Designing a nanobody against a KEOPS complex subunit

This site on a KEOPS complex subunit from Thermococcaceae mixes exposed hydrophobic side chains with acidic, basic and amide groups. A binder has to cover the greasy surface without stranding polar groups away from water or a partner.

Target sequence: MRIKAEAYLVWEYEREEVAEAIAKAVNVDNISIPDGLKKSLNLITFPDGARVVTKVKYEGEIESLIVALDDLIFAIKVAEEVL

Starting nanobody: DVQLQASGGGSVQAGGSLRLSCVASQNITDFLFMGWYRQVPGSQRERVALIFEDGTDYAGSVEGRFTISRDNAKNSIYLQMNNLKPEDSAVYYCRAYNGNVYWGQGTQVTVSS

This is the structural model for those sequences.
Amino acid sequence: MRIKAEAYLVWEYEREEVAEAIAKAVNVDNISIPDGLKKSLNLITFPDGARVVTKVKYEGEIESLIVALDDLIFAIKVAEEVL
Amino acid sequence: DVQLQASGGGSVQAGGSLRLSCVASQNITDFLFMGWYRQVPGSQRERVALIFEDGTDYAGSVEGRFTISRDNAKNSIYLQMNNLKPEDSAVYYCRAYNGNVYWGQGTQVTVSS
Repeated sequence: MRIKAEAYLVWEYEREEVAEAIAKAVNVDNISIPDGLKKSLNLITFPDGARVVTKVKYEGEIESLIVALDDLIFAIKVAEEVL
Repeated sequence: DVQLQASGGGSVQAGGSLRLSCVASQNITDFLFMGWYRQVPGSQRERVALIFEDGTDYAGSVEGRFTISRDNAKNSIYLQMNNLKPEDSAVYYCRAYNGNVYWGQGTQVTVSS
């Protein structure tokens, strides 16, 4: 099934310092986007106050987006556990 | 070592316009995004407008009235603020993000009724 999606995913934390550390850890882990997805998928994770926000822009097969979001969620969980 | 210099604030009556500028000390194409935030004393900074390589994002309270733009040759972003309202009064901050967060100095915007 082909889709066109634009979304913001939001994680809330207690303090701005935590949000900044989480966002930095997720970016350093280099969430790899397969070369076939790079032209159709844009994921930007950034801190916004005490929140971590991921801006998603995607056009393509829904299954590919699901895989990318699962990878993002896993990276967030890992960052939370090492803090 | 990344420096952001914001300017263009001032006092204006309701319904007026102002244009904010922010100059970065490096090529702004190196940032994932830049943008404008504002803060009223006693409140947290709130997002006003962001500009990405592939689009823009606006807070609902300013959509249709504010326009963010960028000029890569001048390493600058701008915020055109039209139809200003007293509730737009705040200190406006330029922001850049490349995995690290950078803030500029604030520039005061005051809108009187």

Numbering is sequential along each chain rather than by an antibody scheme. One target strand presents I44, F46, P47 and D48, with Y8 and K55 on other strands, E16, E20 and K24 on a helix, and N27 in a loop.

Every structure and outcome here is a computer prediction, unconfirmed by experiment. Each step makes one or more replacements in the working design, the best binder so far.

1. Problem: Is the Y97R variant, altered in CDR3, predicted to bind more strongly or more weakly than the starting design? Solution: More strongly, so it becomes the working design. Tyrosine hydrogen-bonds to target N27 and the T45 backbone and rests on F46 and P47. Arginine instead lies along target K24 and bonds to its backbone. The binder shifts, moving its framework Y37 hydrogen bond from target D48 to the P47 backbone, so the gain may reflect the whole rearrangement.

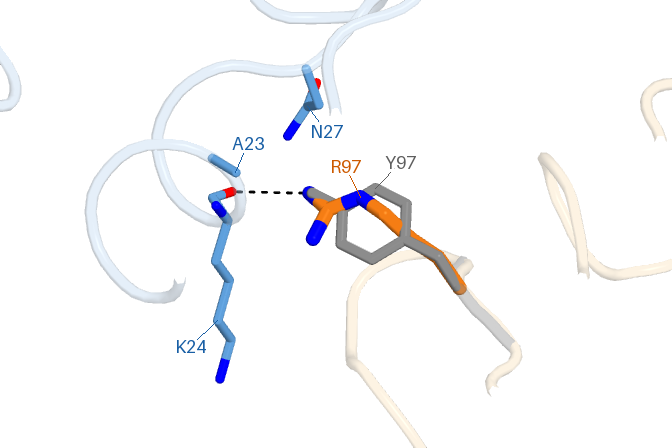
Y97R near target A23, K24 and N27, with the old binder overlaid on the new pose, the old side chain gray, the new orange and target residues blue. In every panel, a dashed line is a polar contact in that particular model; some don't hold up in repeat predictions, and the text doesn't count them.

2. Problem: How do F52L in CDR2 and G99D and V101A in CDR3 change predicted binding? Solution: They erode it severely. Beforehand, binder F52 covers target I44, while binder V101 rests on target K24. The variant cannot be placed reliably. Shrinking these hydrophobic side chains may be costly, but no replacement can be singled out.

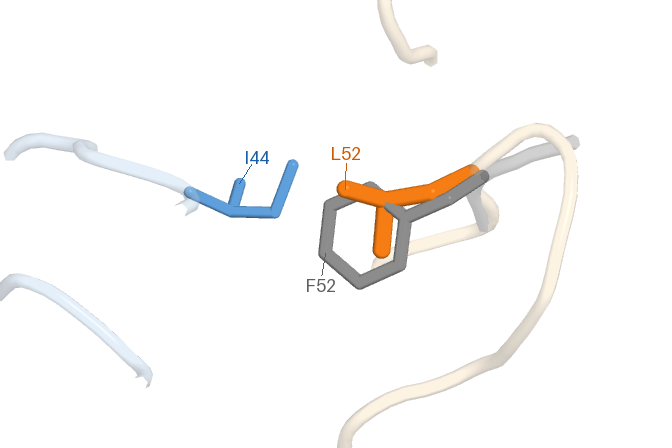
F52L overlaid on the earlier pose, beside target I44.

3. Problem: If D54E goes into CDR2, is the modelled complex more or less stable? Solution: Much less stable. Aspartate only grazes target N42, and glutamate, which keeps the charge and adds a methylene, yields no dependable pose. The contacts do not explain so large a loss.

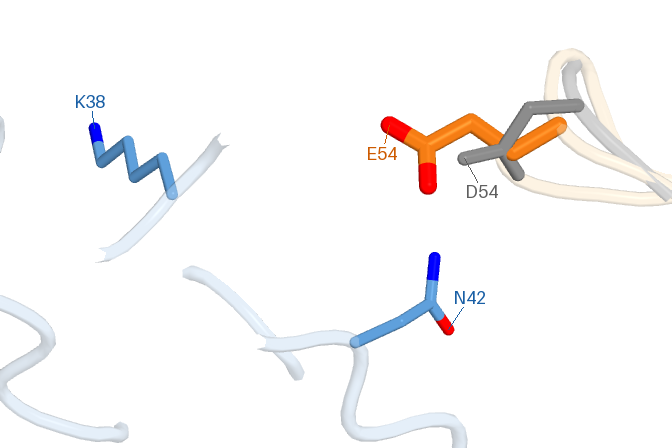
D54E overlaid on the earlier pose, near target K38 and N42.

4. Problem: With L32K in CDR1 plus R97Y and G99N, is the predicted binder stronger or weaker than the working design? Solution: Neither, and the working design stands. Tyrosine gives up arginine's hold on target K24 and recovers N27, T45, F46 and P47. The new lysine reaches target I44 and the asparagine meets N27. As the pose shifts, binder Y37 returns to target D48. Gains and losses apparently cancel.

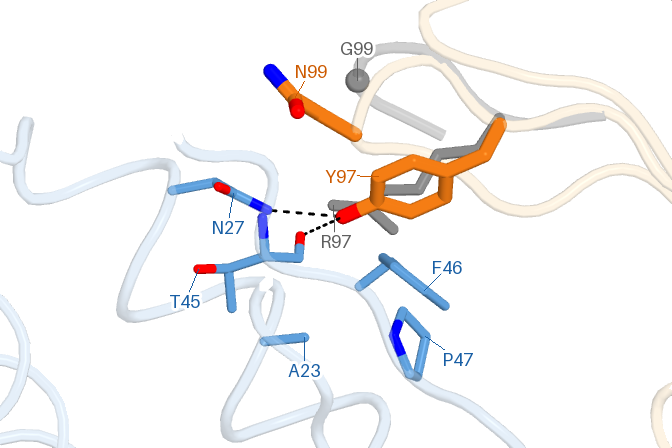
R97Y and G99N with target N27, T45, F46 and P47, the old binder overlaid.

5. Problem: Explain briefly how F33Y in CDR1, with R97N and G99Y, changes predicted binding. Solution: The combination boosts it and is carried forward. Binder Y33 covers target I44 and F46 as phenylalanine does, but adds a hydroxyl. Binder N97 trades the bond to target K24 for a light touch on N27, and position 99 still only skims K24. Binder R45 also loses a salt bridge to target E16, so the contacts leave the gain unexplained.

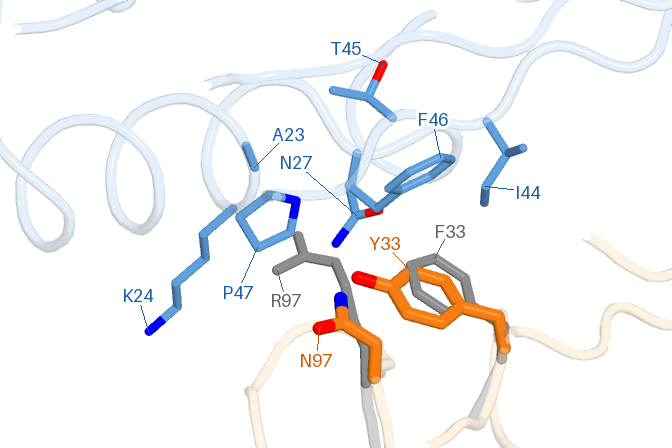
F33Y and R97N with target K24, N27, I44 and F46.

6. Problem: If L32F, Y99F and the CDR2 replacement L50M go in, is the complex expected to be more or less stable? Solution: Far less stable. The original leucines sit on target I44 and F46, and the variant finds no convincing placement. Reshaping them may spoil the hydrophobic fit, although Y99F could contribute.

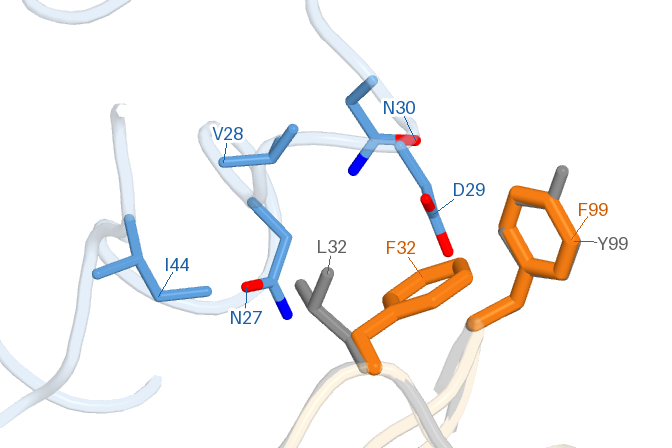
Y99F and L32F overlaid on the earlier pose, near target N27, D29 and I44.

7. Problem: Which better describes the V101I variant, a stronger or a weaker predicted binder? Solution: A weaker one. Valine lies against target K24, and isoleucine reaches E20 as well. Extra hydrocarbon beside a carboxylate may hinder its hydration or pairing, so added contact need not help.

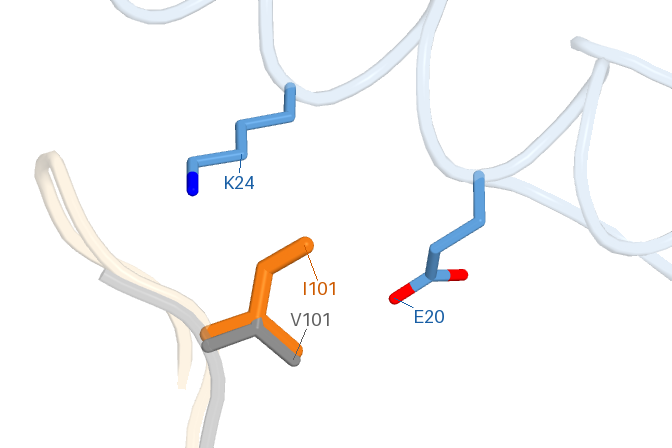
V101I beside target E20 and K24.

8. Problem: What does Y99N do to predicted binding? Solution: It boosts binding and joins the working design. Both side chains merely brush target K24, and binder Q44 loses contact with target E16. A small amide may suit this marginal position better than a ring, but the contacts show no clear cause.

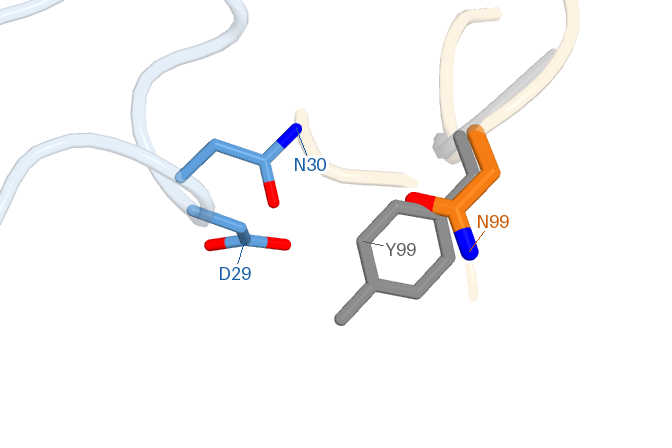
Y99N near target D29 and N30.

9. Problem: Does N97W make the modelled complex more or less stable? Solution: Much less stable. Asparagine lightly touches target N27, whereas tryptophan leaves the binder's placement uncertain. The indole may be too large to fit between the target's helix and strand in this orientation.

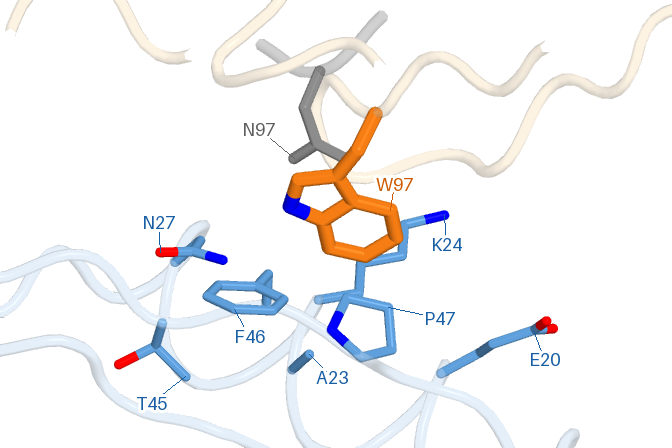
N97W among target A23, K24, N27, F46 and P47.

10. Problem: Is the L32D variant expected to be a stronger or a weaker binder? Solution: Neither; predicted binding is about equal, and leucine stays. Leucine contacts target N27 and I44, while aspartate has no lasting partner. That packing therefore seems dispensable.

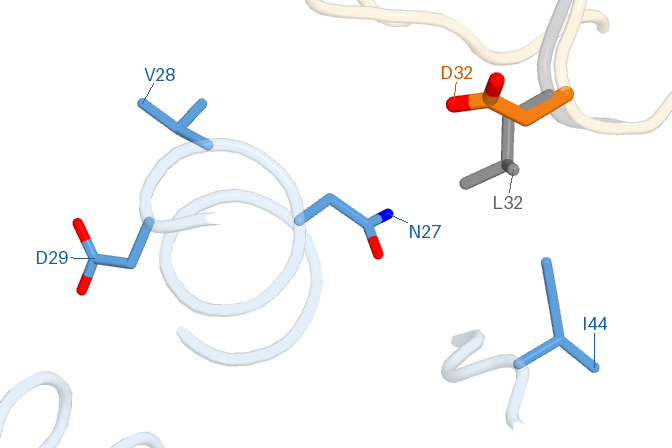
L32D near target N27, V28, D29 and I44.

11. Problem: How does Y33V change predicted binding? Solution: It erodes binding sharply. Tyrosine spans target I44 and F46, but valine reaches only F46. The binder shifts, and its framework Q44 lets go of target G49 and A50. A short, branched side chain seems unable to stand in for the ring.

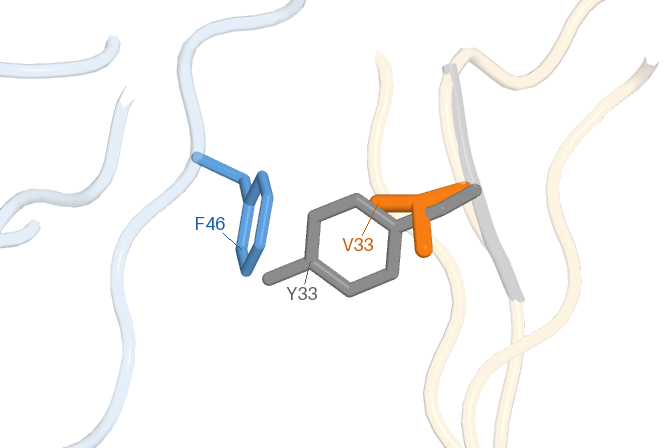
Y33V beside target F46, the old binder overlaid.

12. Problem: If Y33F goes in, is the computed complex more or less stable? Solution: Far less stable. Both rings cover target I44 and F46, so the contacts offer no explanation. Because only the hydroxyl is removed, it appears important in this design, even without an evident hydrogen-bond partner on the target.

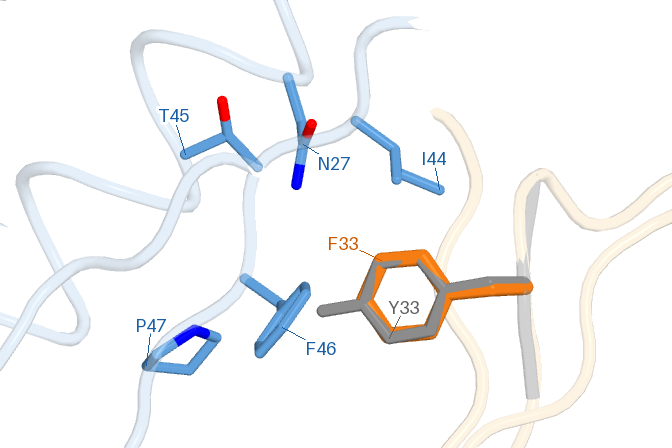
Y33F with target N27, I44, T45, F46 and P47.

13. Problem: Does T56V in CDR2 give a stronger or a weaker predicted binder? Solution: Neither, and threonine is retained. Both residues hydrogen-bond to target K55 through their own backbone, which probably explains why exchanging a hydroxyl for a methyl matters little.

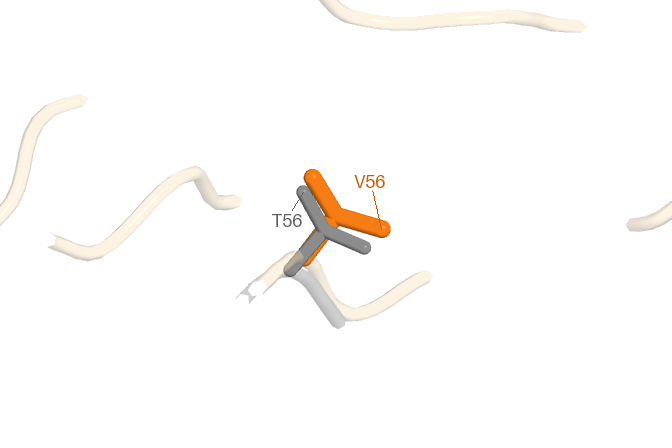
T56V, with no target residue close enough to draw.

14. Problem: Explain how D57N in CDR2, with N97W and N99G, changes predicted binding. Solution: Together they erode it greatly. Neutralizing binder D57 keeps the hydrogen bond to target Y8 but removes the salt bridge to K55. Tryptophan spreads over target A23, N27, F46 and P47, while glycine still skims K24. In the shifted pose, binder Y33 leaves target I44 and binder R47 nears the like-charged target R51. These costs plausibly outweigh the new packing.

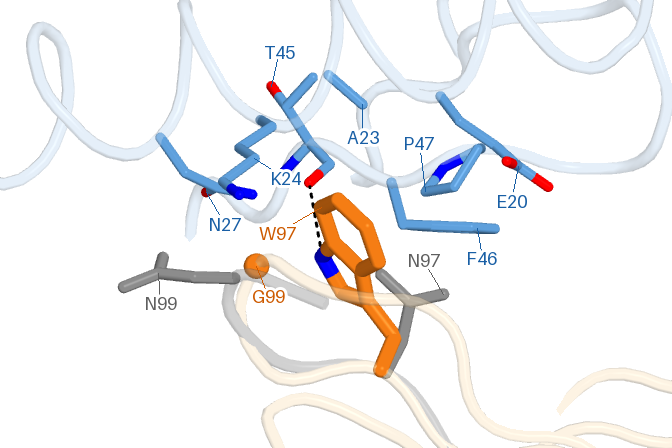
N97W and N99G with target A23, N27, F46 and P47, the old binder overlaid.

15. Problem: With D54E, N97W and N99G, is the modelled complex more or less stable? Solution: Much less stable. The glutamate's backbone bonds to target N42, and tryptophan meets A23, K24, N27 and P47. Again the binder moves, its Y33 losing target I44 and its Y37 losing the target P47 backbone. Accommodating the indole may displace better contacts, though this step does not isolate it.

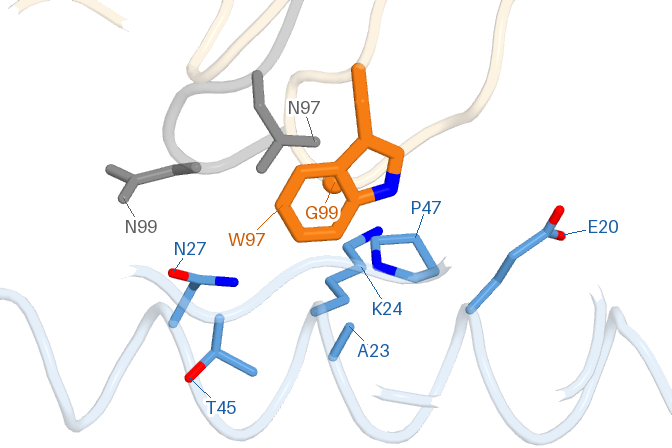
N97W and N99G near target A23, K24, N27 and P47.

16. Problem: Is the Y33A variant a stronger or a weaker predicted binder? Solution: A far weaker one. Alanine holds neither target I44 nor F46. Binder R45 gains a salt bridge to target E16 and binder V101 reaches target E20, but these apparently cannot compensate for the missing ring.

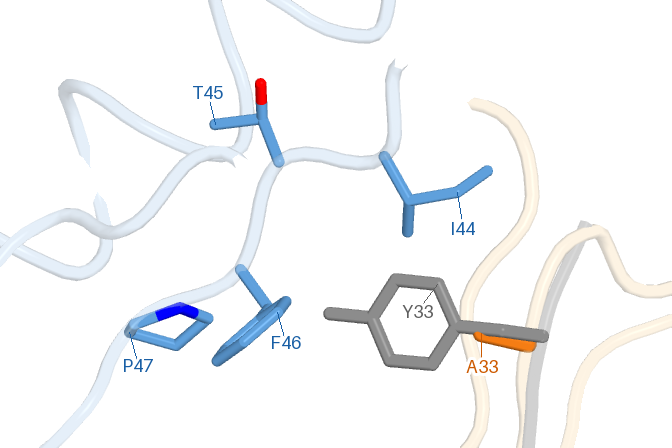
Y33A with target I44, T45, F46 and P47.

17. Problem: How do D54E, D57N and N97W together affect predicted binding? Solution: They erode it severely, and no trustworthy pose emerges. The charge that pairs with target K55 is gone, but D54E and N97W are each very damaging alone, so the share due to D57N is unknown.

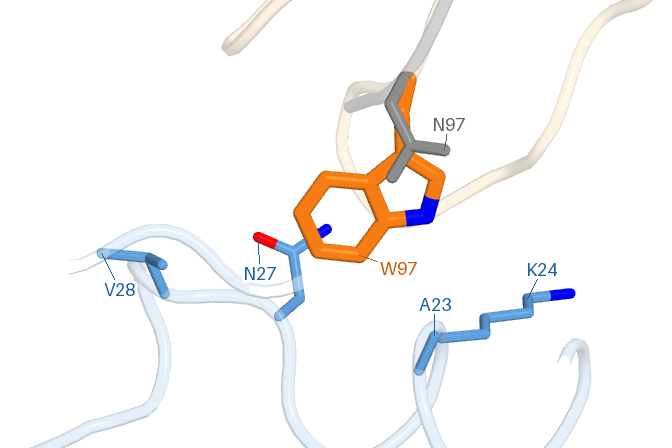
N97W overlaid on the earlier pose, near target A23, K24, N27 and V28.

18. Problem: If D57T goes in with N98H and N100S in CDR3, is the predicted complex more or less stable? Solution: Far less stable. Threonine loses aspartate's bonds to target Y8 and K55, and the shifted binder also loses its T56 backbone bond to K55. Positions 98 and 100 make little or no contact either way, which points to D57T without proving it responsible.

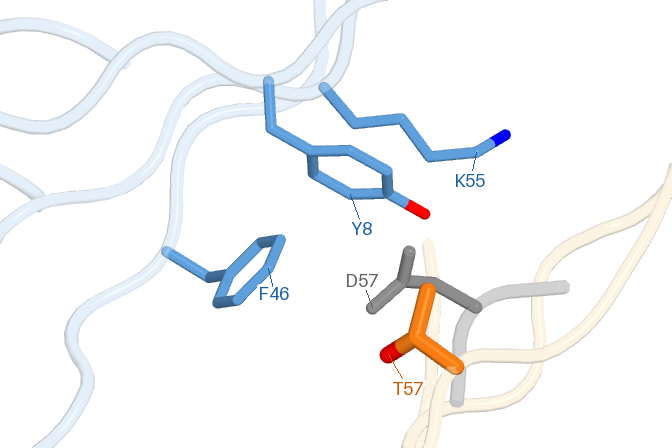
D57T near target Y8, F46 and K55.

The best design is the one from step 8, which differs from the start by F33Y, Y97N and G99N. It is predicted to bind far better than the starting nanobody, with moderate confidence in the modelled interface.

Final sequence: DVQLQASGGGSVQAGGSLRLSCVASQNITDFLYMGWYRQVPGSQRERVALIFEDGTDYAGSVEGRFTISRDNAKNSIYLQMNNLKPEDSAVYYCRANNNNVYWGQGTQVTVSS

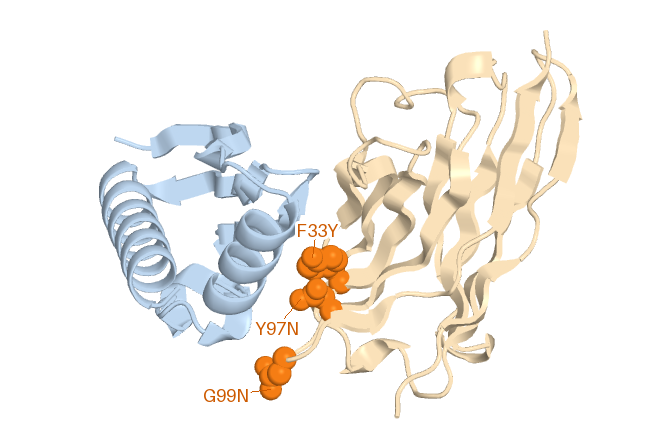
The whole final complex, with the target pale blue, the binder pale orange and side chains that differ from the start as orange spheres.

The predictions favor a binder that covers target I44 and F46 with tyrosine at position 33, supported by its own L50 and F52. Around this patch they favor complementary charges: binder D57 with target K55 (plus a hydrogen bond to Y8), binder R47 with target D48, and binder R95 with target E20. Framework Y37, Q44 and R45 add hydrogen bonds to the target backbone, although these, like binder R47 and R95, are never varied.

In CDR3, the predictions prefer asparagine at 97 and 99 and valine at 101, while binder positions 32 and 56 tolerate some change. They disfavor removing the hydroxyl or ring at 33, lengthening D54 to glutamate, placing tryptophan at 97 and, less certainly, giving up the negative charge at 57.